Reading a Mixed Surface: Nanobody Substitutions Against a DjlA-Type Domain

An exposed arginine, set on a helix among a methionine, a serine and an alanine, gives this site its character: it offers a positive charge in the middle of a surface that is otherwise partly greasy. The surface belongs to the co-chaperone DjlA N-terminal domain-containing protein from Erysipelotrichaceae, and the binder is a nanobody. Both sequences follow, each numbered sequentially along its own chain.

Target: MDDQEKRAYAEAILYAANRETGVSSSEFDYFEDFCRKQQMSGEEMREISAEITEGSRTLSEILCSIQNPESQRRLLYDLACMCDTDAGISETELQFLNEVSQMLKIDERTSKEIIRIAQALTMLERQRDRLISGEE

Starting nanobody: EVQLVESGGGVVQPGGSLRLSCVASRITDSDYWMAWYRQTPGNQRDWLATIFSDGFTFYADSVKGRFTVSRDNAKNTVYLQMNSLRPEDTALYYCRDYDDTYWGQGTLVTVSS

Structure prediction before any mutation:
């Protein structure tokens, strides 16, 4: 991923996290983890945080900078994982994911499969964690 | 290599307020941000708020409007003002910068009637 695409990817993550009632702890952890793995600076994180909270870039402008098809599909997967809680993906979250998919021009069949796979993997991870901790 | 020391915890009734302090052993460059976290037993640490070197702030939805983070660069100190405290805010509170892999001992906040 080049520098422009990395930044747009991080912007998309935080945009998705901030779109309703604000950013949860787990959503911020996802954003921070991505930024650390991409070796982004604290200044870059500050700039992205300000852009998203001020609403200075639209979702369309952000996604337009993500042109690599692999990055586009991975972004949809990552956003689906962020949306998928113990209660599942809500109707409003699913509408958002479909909007992202359409803007990224991912065909409907592929989008549904990506979202389904994200749900299955997060469910299995939760089952694994419950078994290891001894919870039912 | 920055060491952060938390203080200001205590026991307070629901609806009360506390101000926590985080003192850095040394100041590093303007790219650094500092963040507050809290942890209850058996759970992962939860991010609460971040303050950047220029004073820009960012809050978790669970505390937005009740908690305020601020900094005093002359004193190498970051503060967490906690208002309208609830029993669920009972936790061990930590501060940390972006590059720090070290967690201090934290400062305990207990909210009980």
């Amino acid at each position: 991923m080049d520098d422009q695409e990395k930044r747009a990817y991080a912007e998309a993550i935080l945009y998705a996290a901030n779109r309703e009632t604000g950013v949860s702890s787990s959503e911020f952890d996802y954003f921070e983890d991505f930024c650390r793995k991409q070796q982004m600076s604290g200044e870059e994180m500050r700039e992205i945080s300000a852009e998203i909270t001020e609403g200075s870039r639209t979702l369309s402008e952000i996604l337009c900078s993500i042109q690599n098809p692999e990055s586009q599909r991975r972004l949809l997967y990552d956003l689906a994982c962020m949306c998928d809680t113990d209660a599942g993906i809500s109707e409003t979250e699913l509408q958002f994911l479909n909007e992202v998919s359409q803007m990224l021009k991912i065909d409907e069949r592929t989008s549904k499969e990506i979202i389904r796979i994200a749900q299955a993997l997060t469910m299995l991870e939760r089952q694994r964690d419950r078994l290891i901790s001894g919870e039912e | 290599e920055v060491q952060l020391v938390e203080s200001g915890g205590g026991v307070v009734q629901p609806g009360g307020s506390l101000r926590l302090s985080c003192v850095a052993s040394r100041i590093t460059d303007s790219d650094y941000w500092m963040a507050w976290y809290r942890q209850t037993p058996g759970n992962q640490r939860d991010w609460l708020a971040t303050i950047f070197s220029d004073g820009f702030t960012f809050y978790a939805d669970s505390v937005k409007g009740r908690f305020t983070v601020s900094r005093d660069n002359a004193k190498n100190t970051v503060y967490l003002q906690m208002n309208s405290l609830r029993p669920e805010d009972t936790a061990l509170y930590y501060c940390r910068d972006y590059d720090d892999t070290y967690w201090g001992q934290g400062t305990l906040v207990t909210v009980s009637s």

The arginine is target Arg46. Binder Asp54, in CDR2, forms a salt bridge with it, while binder Phe52 and Phe56 pack around it. Further along, binder Phe58 covers target Leu14, Val23 and Phe28. On the other side, CDR3 residue Tyr98 lies against target Arg36 and Met45. The verdicts below rest on computed interface scores, not on measured affinities, and the structures are computed too.

Each mutant is compared with the baseline, the best design so far, which at first is the starting nanobody.

The first mutant carries T101D in CDR3. Relative to the baseline, T101D is predicted to favor complex formation with the target. Thr101 has no steady target contact, and Asp101 only grazes target Arg36. Elsewhere, binder Arg96 gains a salt bridge with target Glu32. An acid near Arg36 is a sensible charge match, which may contribute. T101D joins the baseline.

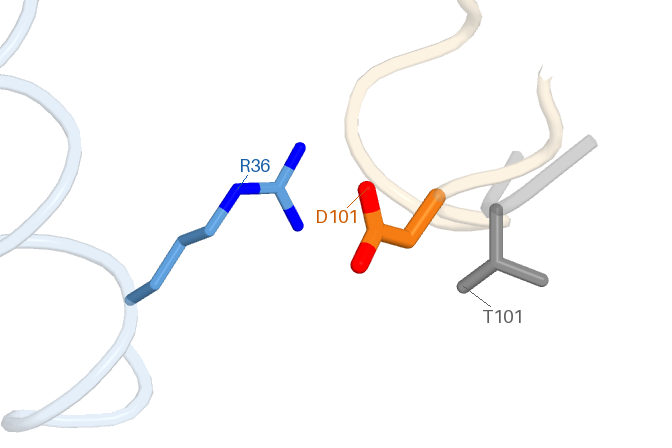
T101D, with the old side chain in gray, the new one in orange and target Arg36 in blue. Dashes in these pictures mark polar contacts in a single prediction; the text follows the consensus of the predictions, so the two can differ.

The next mutant carries F58D in CDR2. The F58D variant, modelled in complex with the target, is seemingly a much weaker binder. Phe58 packs on target Leu14, Val23 and Phe28; Asp58 touches only Ser49, and lightly. A charged side chain is probably a poor replacement in so greasy a spot. The baseline keeps Phe58.

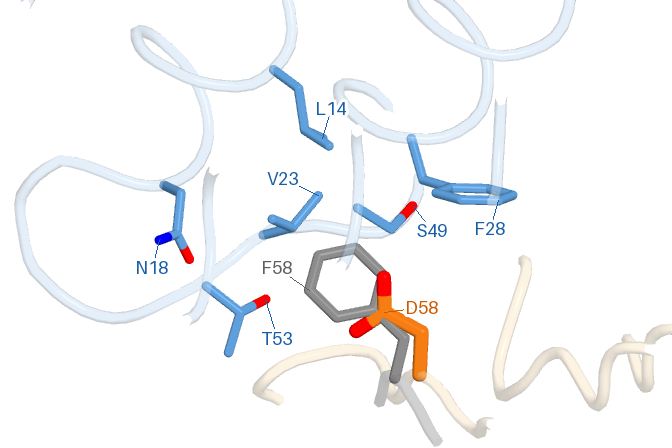
F58D, shown with target residues Leu14, Asn18, Val23, Phe28, Ser49 and Thr53.

F52L also falls in CDR2. Under this substitution, interaction with the target is predicted to be strongly disfavored. Phe52 packs on target Met45, Arg46 and Ser49, but the model of the leucine mutant does not settle into a reliable complex, so there are no new contacts to compare. Leucine is greasy too, but smaller and not aromatic, and that difference may matter here. Phe52 stays.

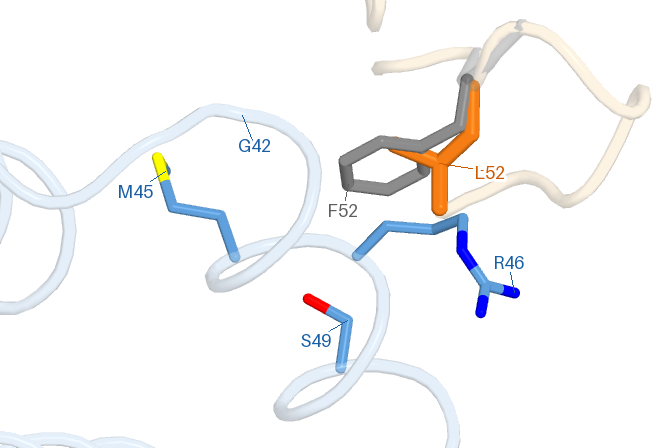
F52L, laid onto the pose of the earlier design, with target residues Gly42, Met45, Arg46 and Ser49.

F56D changes another CDR2 phenylalanine. When it is introduced, the complex is predicted to be far weaker. Phe56 packs on target Ser49, Ala50 and Thr53; with Asp56 the model again gives no dependable placement. A negative charge may be unwelcome here, since target Glu54 lies close by. Phe56 is kept.

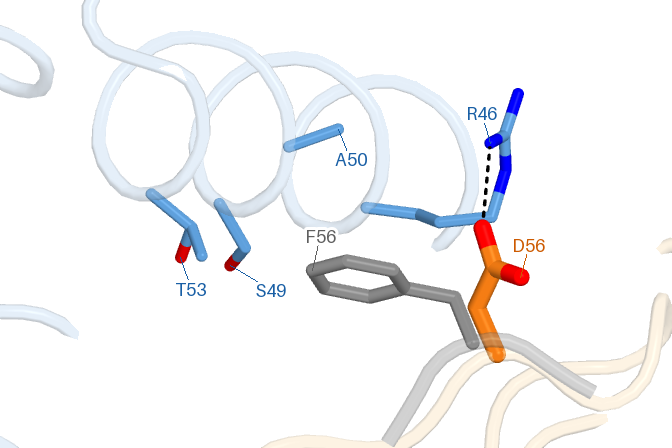
F56D, shown with target residues Arg46, Ser49, Ala50 and Thr53.

F56L tests a milder change at the same position. Relative to the baseline, it seems to disfavor complex formation, according to the prediction. Leu56 still packs on target Ser49 and Ala50 but loses Thr53, plausibly because it is smaller. Nearby, binder Trp47 gains packing on Ser24, and binder Phe58 exchanges Phe28 for Ser49. The baseline is unchanged.

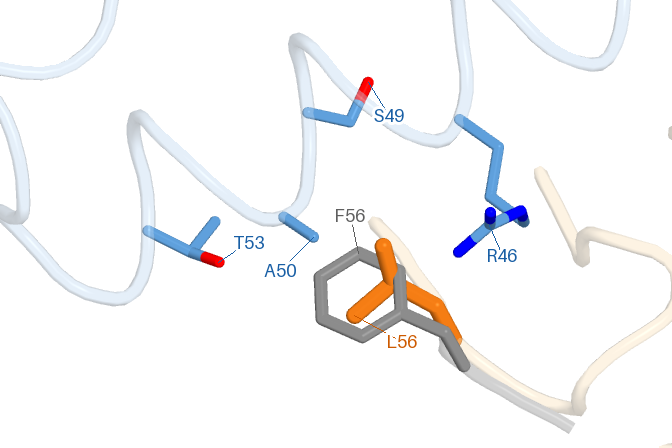
F56L, shown with target residues Arg46, Ser49, Ala50 and Thr53.

F58L returns to the neighboring CDR2 position. The F58L variant, modelled in complex with the target, is seemingly a stronger binder. Leu58 gives up target Leu14 and Val23, keeps Phe28 and adds Ser49. Binder Phe56 now also packs on Arg46, and binder Asp101 on Arg36. Leucine keeps the greasy character in less bulk, which may let its neighbors settle better. F58L is carried forward.

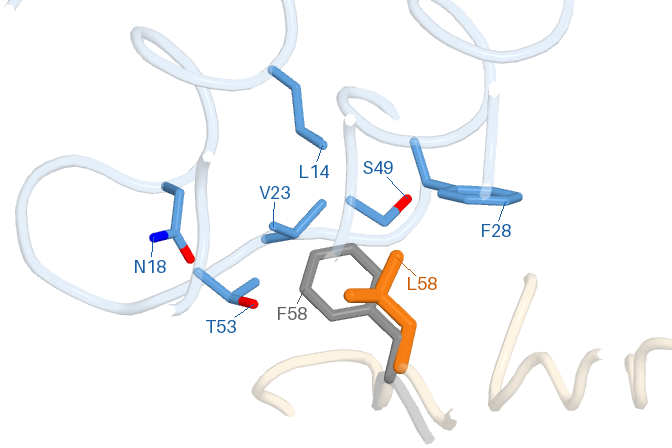
F58L, shown with target residues Leu14, Asn18, Val23, Phe28, Ser49 and Thr53.

L58I alters the shape of that side chain but hardly its size. Under this variant, interaction with the target is predicted to be essentially unaffected. Ile58 keeps target Phe28 and trades Ser49 for Thr53. Binder Asp101 loses its packing and salt bridge with Arg36, and binder Tyr98 loses Glu32, yet the prediction shows no clear cost. Similar size and greasiness fit the near tie. Leu58 remains in the baseline.

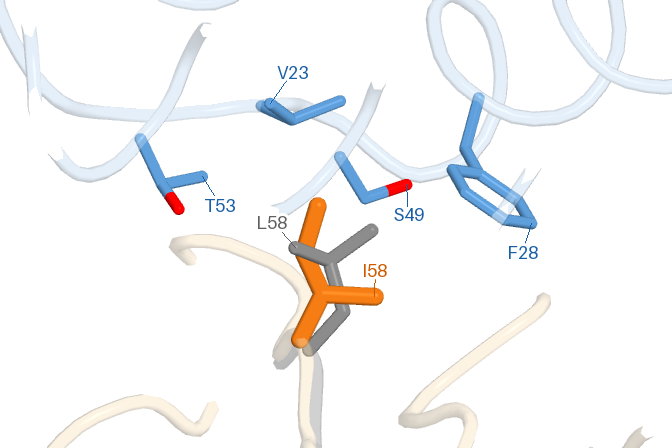
L58I, shown with target residues Val23, Phe28, Ser49 and Thr53.

The next mutant combines W33T in CDR1 with Y98W and D100T in CDR3. When the three are introduced together, the complex is predicted to be tighter. Trp33 packs on target Met45, whereas Thr33 only brushes Gly42. Trp98 keeps Tyr98's packing on Glu32, Arg36 and Met45 and its backbone hydrogen bond to Arg36; it adds packing on Cys35 and a side-chain hydrogen bond to the backbone of Met40. Residue 100 has no steady contact before or after. Binder Phe52 gains Ser49 and Asp54 gains packing on Arg46, while Trp47 loses Ser25. The larger aromatic ring at 98 is a plausible source of the gain, but the three are not separated. All three enter the baseline.

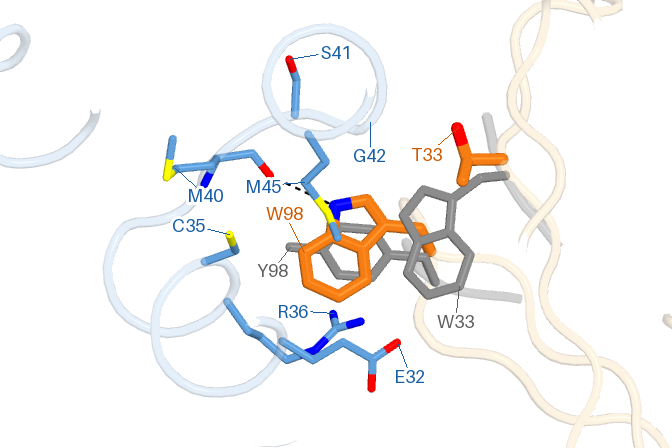
W33T and Y98W, shown with target residues Glu32, Cys35, Arg36, Met40, Ser41, Gly42 and Met45.

T50I, F56Q and L58A, all in CDR2, come together in the next mutant. Relative to the baseline, the trio is predicted to disfavor complex formation strongly. Gln56 keeps target Ala50 and hydrogen-bonds to its backbone, but loses Arg46 and Ser49. Ala58 has no steady contact where Leu58 packs on Phe28 and Ser49. Residue 50 touches the target only lightly either way. New CDR3 contacts to Ser41 and Gly42 do not offset the loss. Alanine is probably too small to fill the greasy spot, though the blame cannot be divided. None is kept.

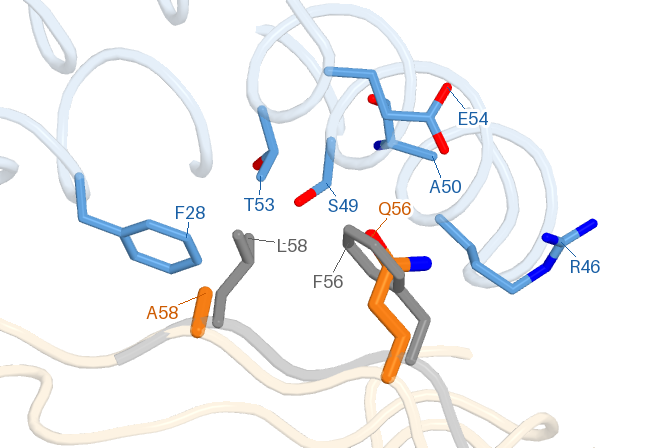
F56Q and L58A, shown with target residues Phe28, Arg46, Ser49, Ala50, Thr53 and Glu54.

Another CDR2 trio is F52I, D54F and L58E. This variant, modelled with the target, is seemingly a far weaker binder. The baseline residues pack on Met45, Arg46 and Ser49 (Phe52), pair with Arg46 (Asp54) and cover Phe28 and Ser49 (Leu58); the mutant yields no trustworthy pose. D54F removes the charge that complements Arg46, a likely handicap, but the trio hides each share. The baseline stands.

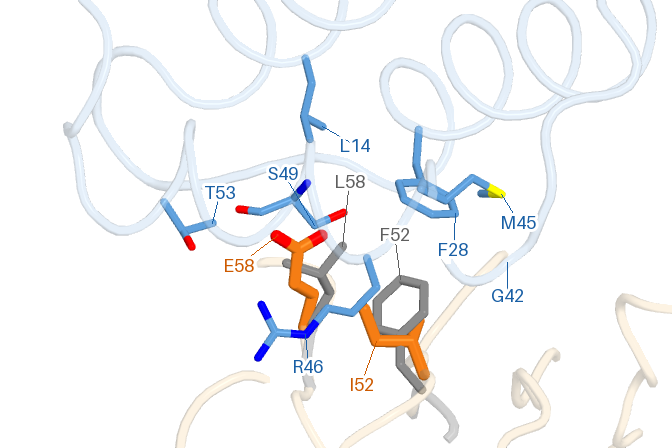
F52I and L58E, laid onto the pose of the earlier design, with target residues Leu14, Phe28, Gly42, Met45, Arg46, Ser49 and Thr53.

L58S is a single substitution in CDR2. Under it, interaction with the target is predicted to be disfavored. Ser58 loses target Phe28 and only skims Ser49. A small polar side chain probably offers little to a phenylalanine. Leu58 stays.

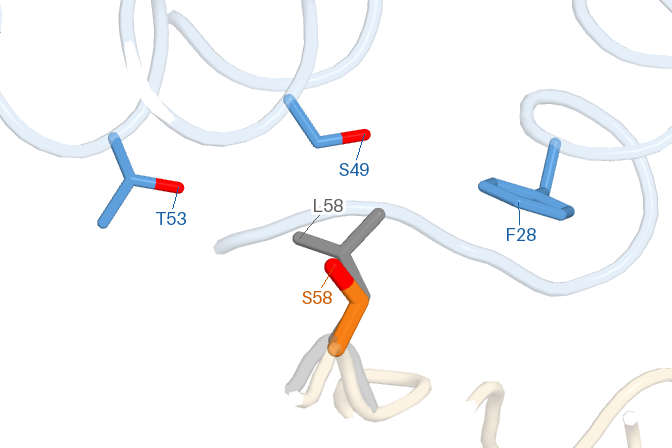
L58S, shown with target residues Phe28, Ser49 and Thr53.

F52I is now made alone. When it is introduced, the complex is predicted to be far weaker. Phe52's packing on target Met45, Arg46 and Ser49 has no reliable counterpart in the mutant's model. Like leucine, isoleucine lacks an aromatic ring, which may be what this position needs. F52I alone is thus enough for a large predicted loss, although that does not clear its former partners. The baseline keeps Phe52.

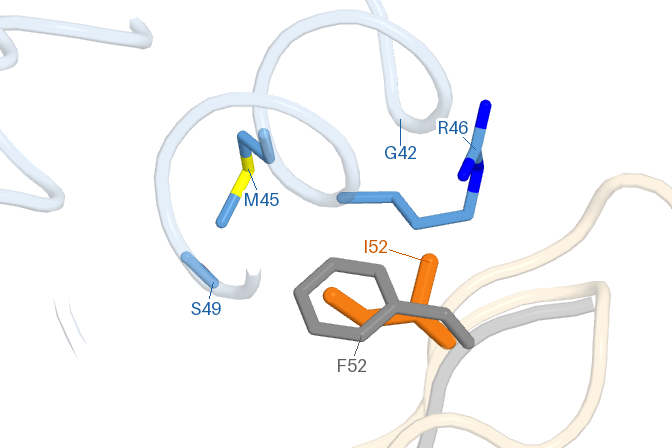
F52I, shown with target residues Gly42, Met45, Arg46 and Ser49.

F56K puts a positive charge in CDR2. Relative to the baseline, it seems to leave complex formation about unaffected, as predicted. Lys56 gives up packing on target Arg46, Ser49 and Ala50 but forms a salt bridge with Glu54, and this opposite-charge pairing may compensate. Binder Ser53 also gains a hydrogen bond to Glu43, and Trp98 packs on Ser41 and Gly42. The baseline retains Phe56.

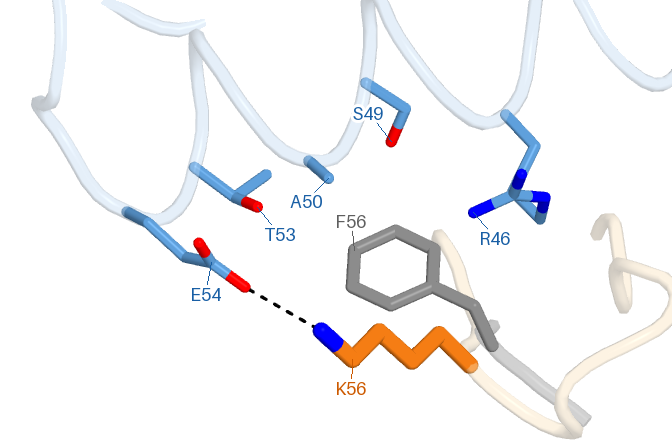
F56K, shown with target residues Arg46, Ser49, Ala50, Thr53 and Glu54.

D99E lengthens an acid in CDR3. The variant, modelled in complex with the target, is seemingly no different as a binder. Asp99 lightly touches target Gly42; Glu99 hydrogen-bonds to that residue's backbone. Charge is unchanged, and the extra bond brings no clear predicted benefit. Asp99 stays.

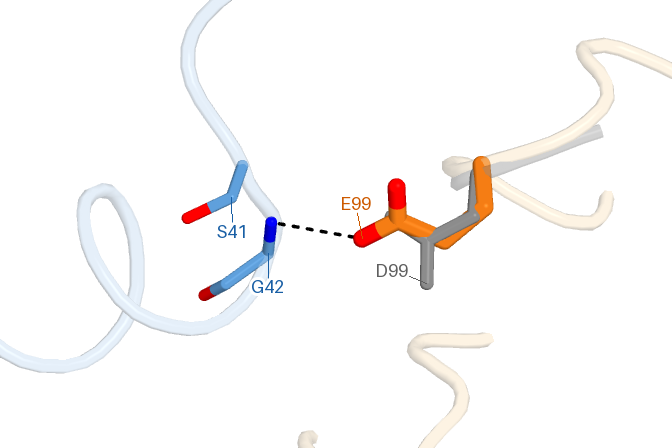
D99E, shown with target residues Ser41 and Gly42.

F52Y and F56W in CDR2 are joined with D101S in CDR3. Under this trio, interaction with the target is predicted to be about unaffected. Tyr52 keeps target Met45, Arg46 and Ser49 and adds a hydrogen bond to Ser49; Trp56 keeps Arg46, Ser49 and Ala50. Ser101 loses both packing and salt bridge with Arg36, and binder Arg96 loses its bridge to Glu32. Retained aromatic packing may balance lost charge pairing, but the combination cannot prove it. The baseline is unchanged.

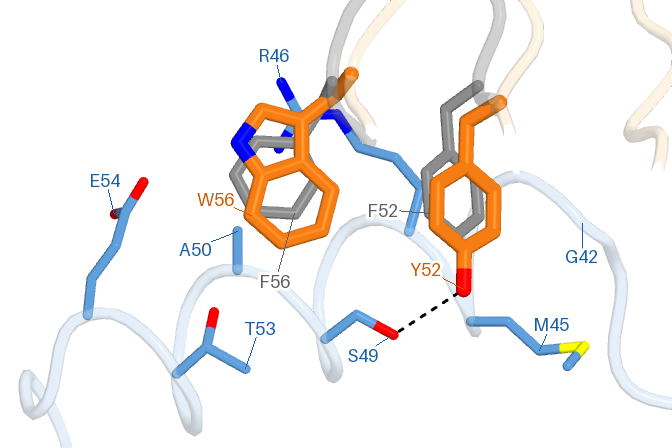
F52Y and F56W, shown with target residues Gly42, Met45, Arg46, Ser49, Ala50, Thr53 and Glu54.

D54E lengthens the CDR2 acid facing Arg46. When it is introduced, the complex is predicted to be about the same. Glu54 only grazes target Arg46, without Asp54's salt bridge, while binder Ser53 gains a hydrogen bond to that arginine. The negative charge remains nearby, which may soften the loss. Asp54 is kept.

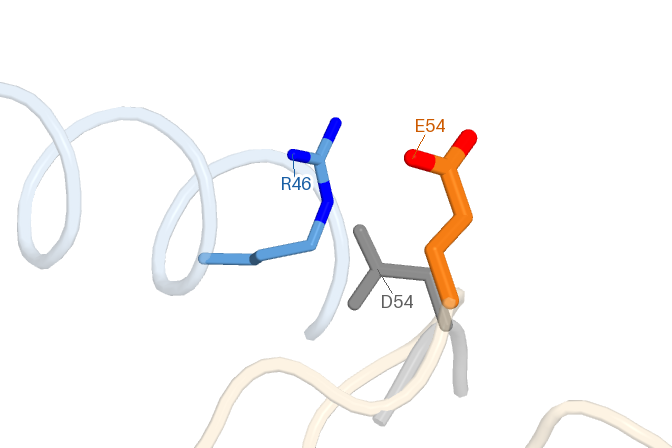
D54E, shown with target residue Arg46.

Y59I in CDR2 is combined with W98E and D101Y in CDR3. Relative to the baseline, the trio is predicted to disfavor complex formation. Glu98 loses Trp98's packing and hydrogen bonds and sits near target Glu32, a like charge that probably repels it. Tyr101 still packs on Arg36 but cannot keep the salt bridge. Residue 59 barely meets Val23 either way. The shares remain unresolved, and the baseline stands.

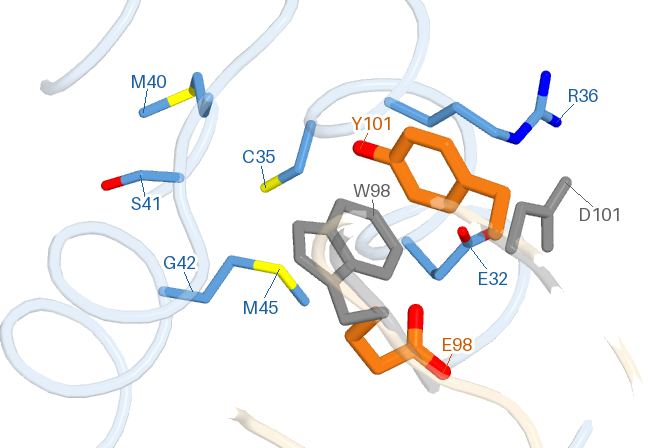
W98E and D101Y, shown with target residues Glu32, Cys35, Arg36, Met40, Ser41, Gly42 and Met45.

F56N in CDR2 is combined with W98H and D99Q in CDR3. This variant, modelled with the target, is seemingly a far weaker binder. His98 preserves most of Trp98's contacts and hydrogen-bonds to target Glu32. Asn56, however, only grazes Arg46, losing Ser49 and Ala50, and Gln99 makes only light contact. The small polar residue at 56 is a plausible weak point, but no single substitution is isolated. The baseline is retained.

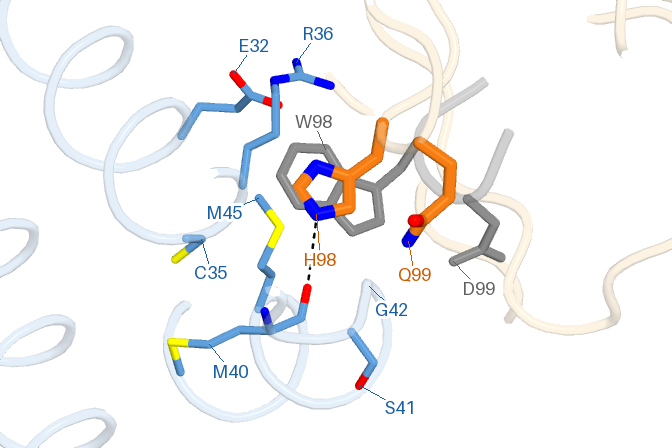
W98H and D99Q, shown with target residues Glu32, Cys35, Arg36, Met40, Ser41, Gly42 and Met45.

The best design is therefore the starting nanobody with T101D, F58L, W33T, Y98W and D100T, predicted to be a far stronger binder than the start.

Final nanobody: EVQLVESGGGVVQPGGSLRLSCVASRITDSDYTMAWYRQTPGNQRDWLATIFSDGFTLYADSVKGRFTVSRDNAKNTVYLQMNSLRPEDTALYYCRDWDTDYWGQGTLVTVSS

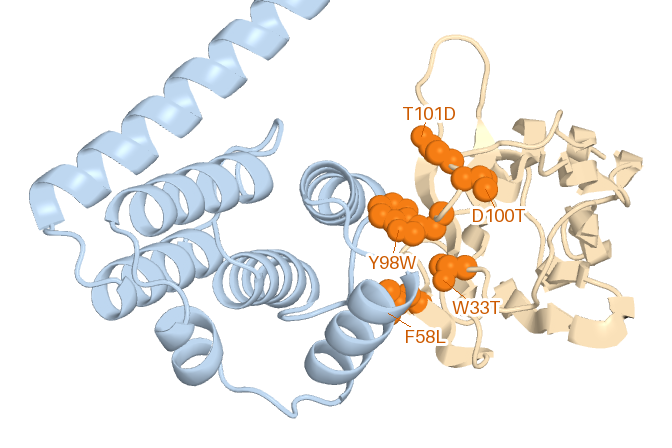
The whole final complex, with the target in pale blue, the binder in pale orange and the changed side chains as orange spheres.

For this target, the predictions favor a CDR2 built around Arg46 and its greasy surroundings. Position 52 wants an aromatic ring: phenylalanine serves, tyrosine is tolerated in a combination, and leucine and isoleucine both fare far worse. Position 54 suits an acid, aspartate or glutamate. Position 56 accepts phenylalanine or a lysine that reaches Glu54, and tryptophan within a combination; leucine is worse and aspartate much worse. Position 58 prefers leucine or isoleucine over phenylalanine, while serine weakens the prediction and aspartate does so severely.

In CDR3, tryptophan at 98 belongs to the best design, but its benefit is not separated from W33T and D100T; glutamate there appears only in a losing combination. Aspartate at 101 helps when introduced alone, though serine is tolerated alongside other changes. At 99, aspartate and glutamate are predicted to be equivalent. The main things to avoid are acids at 56 and 58 and the loss of the aromatic ring at 52.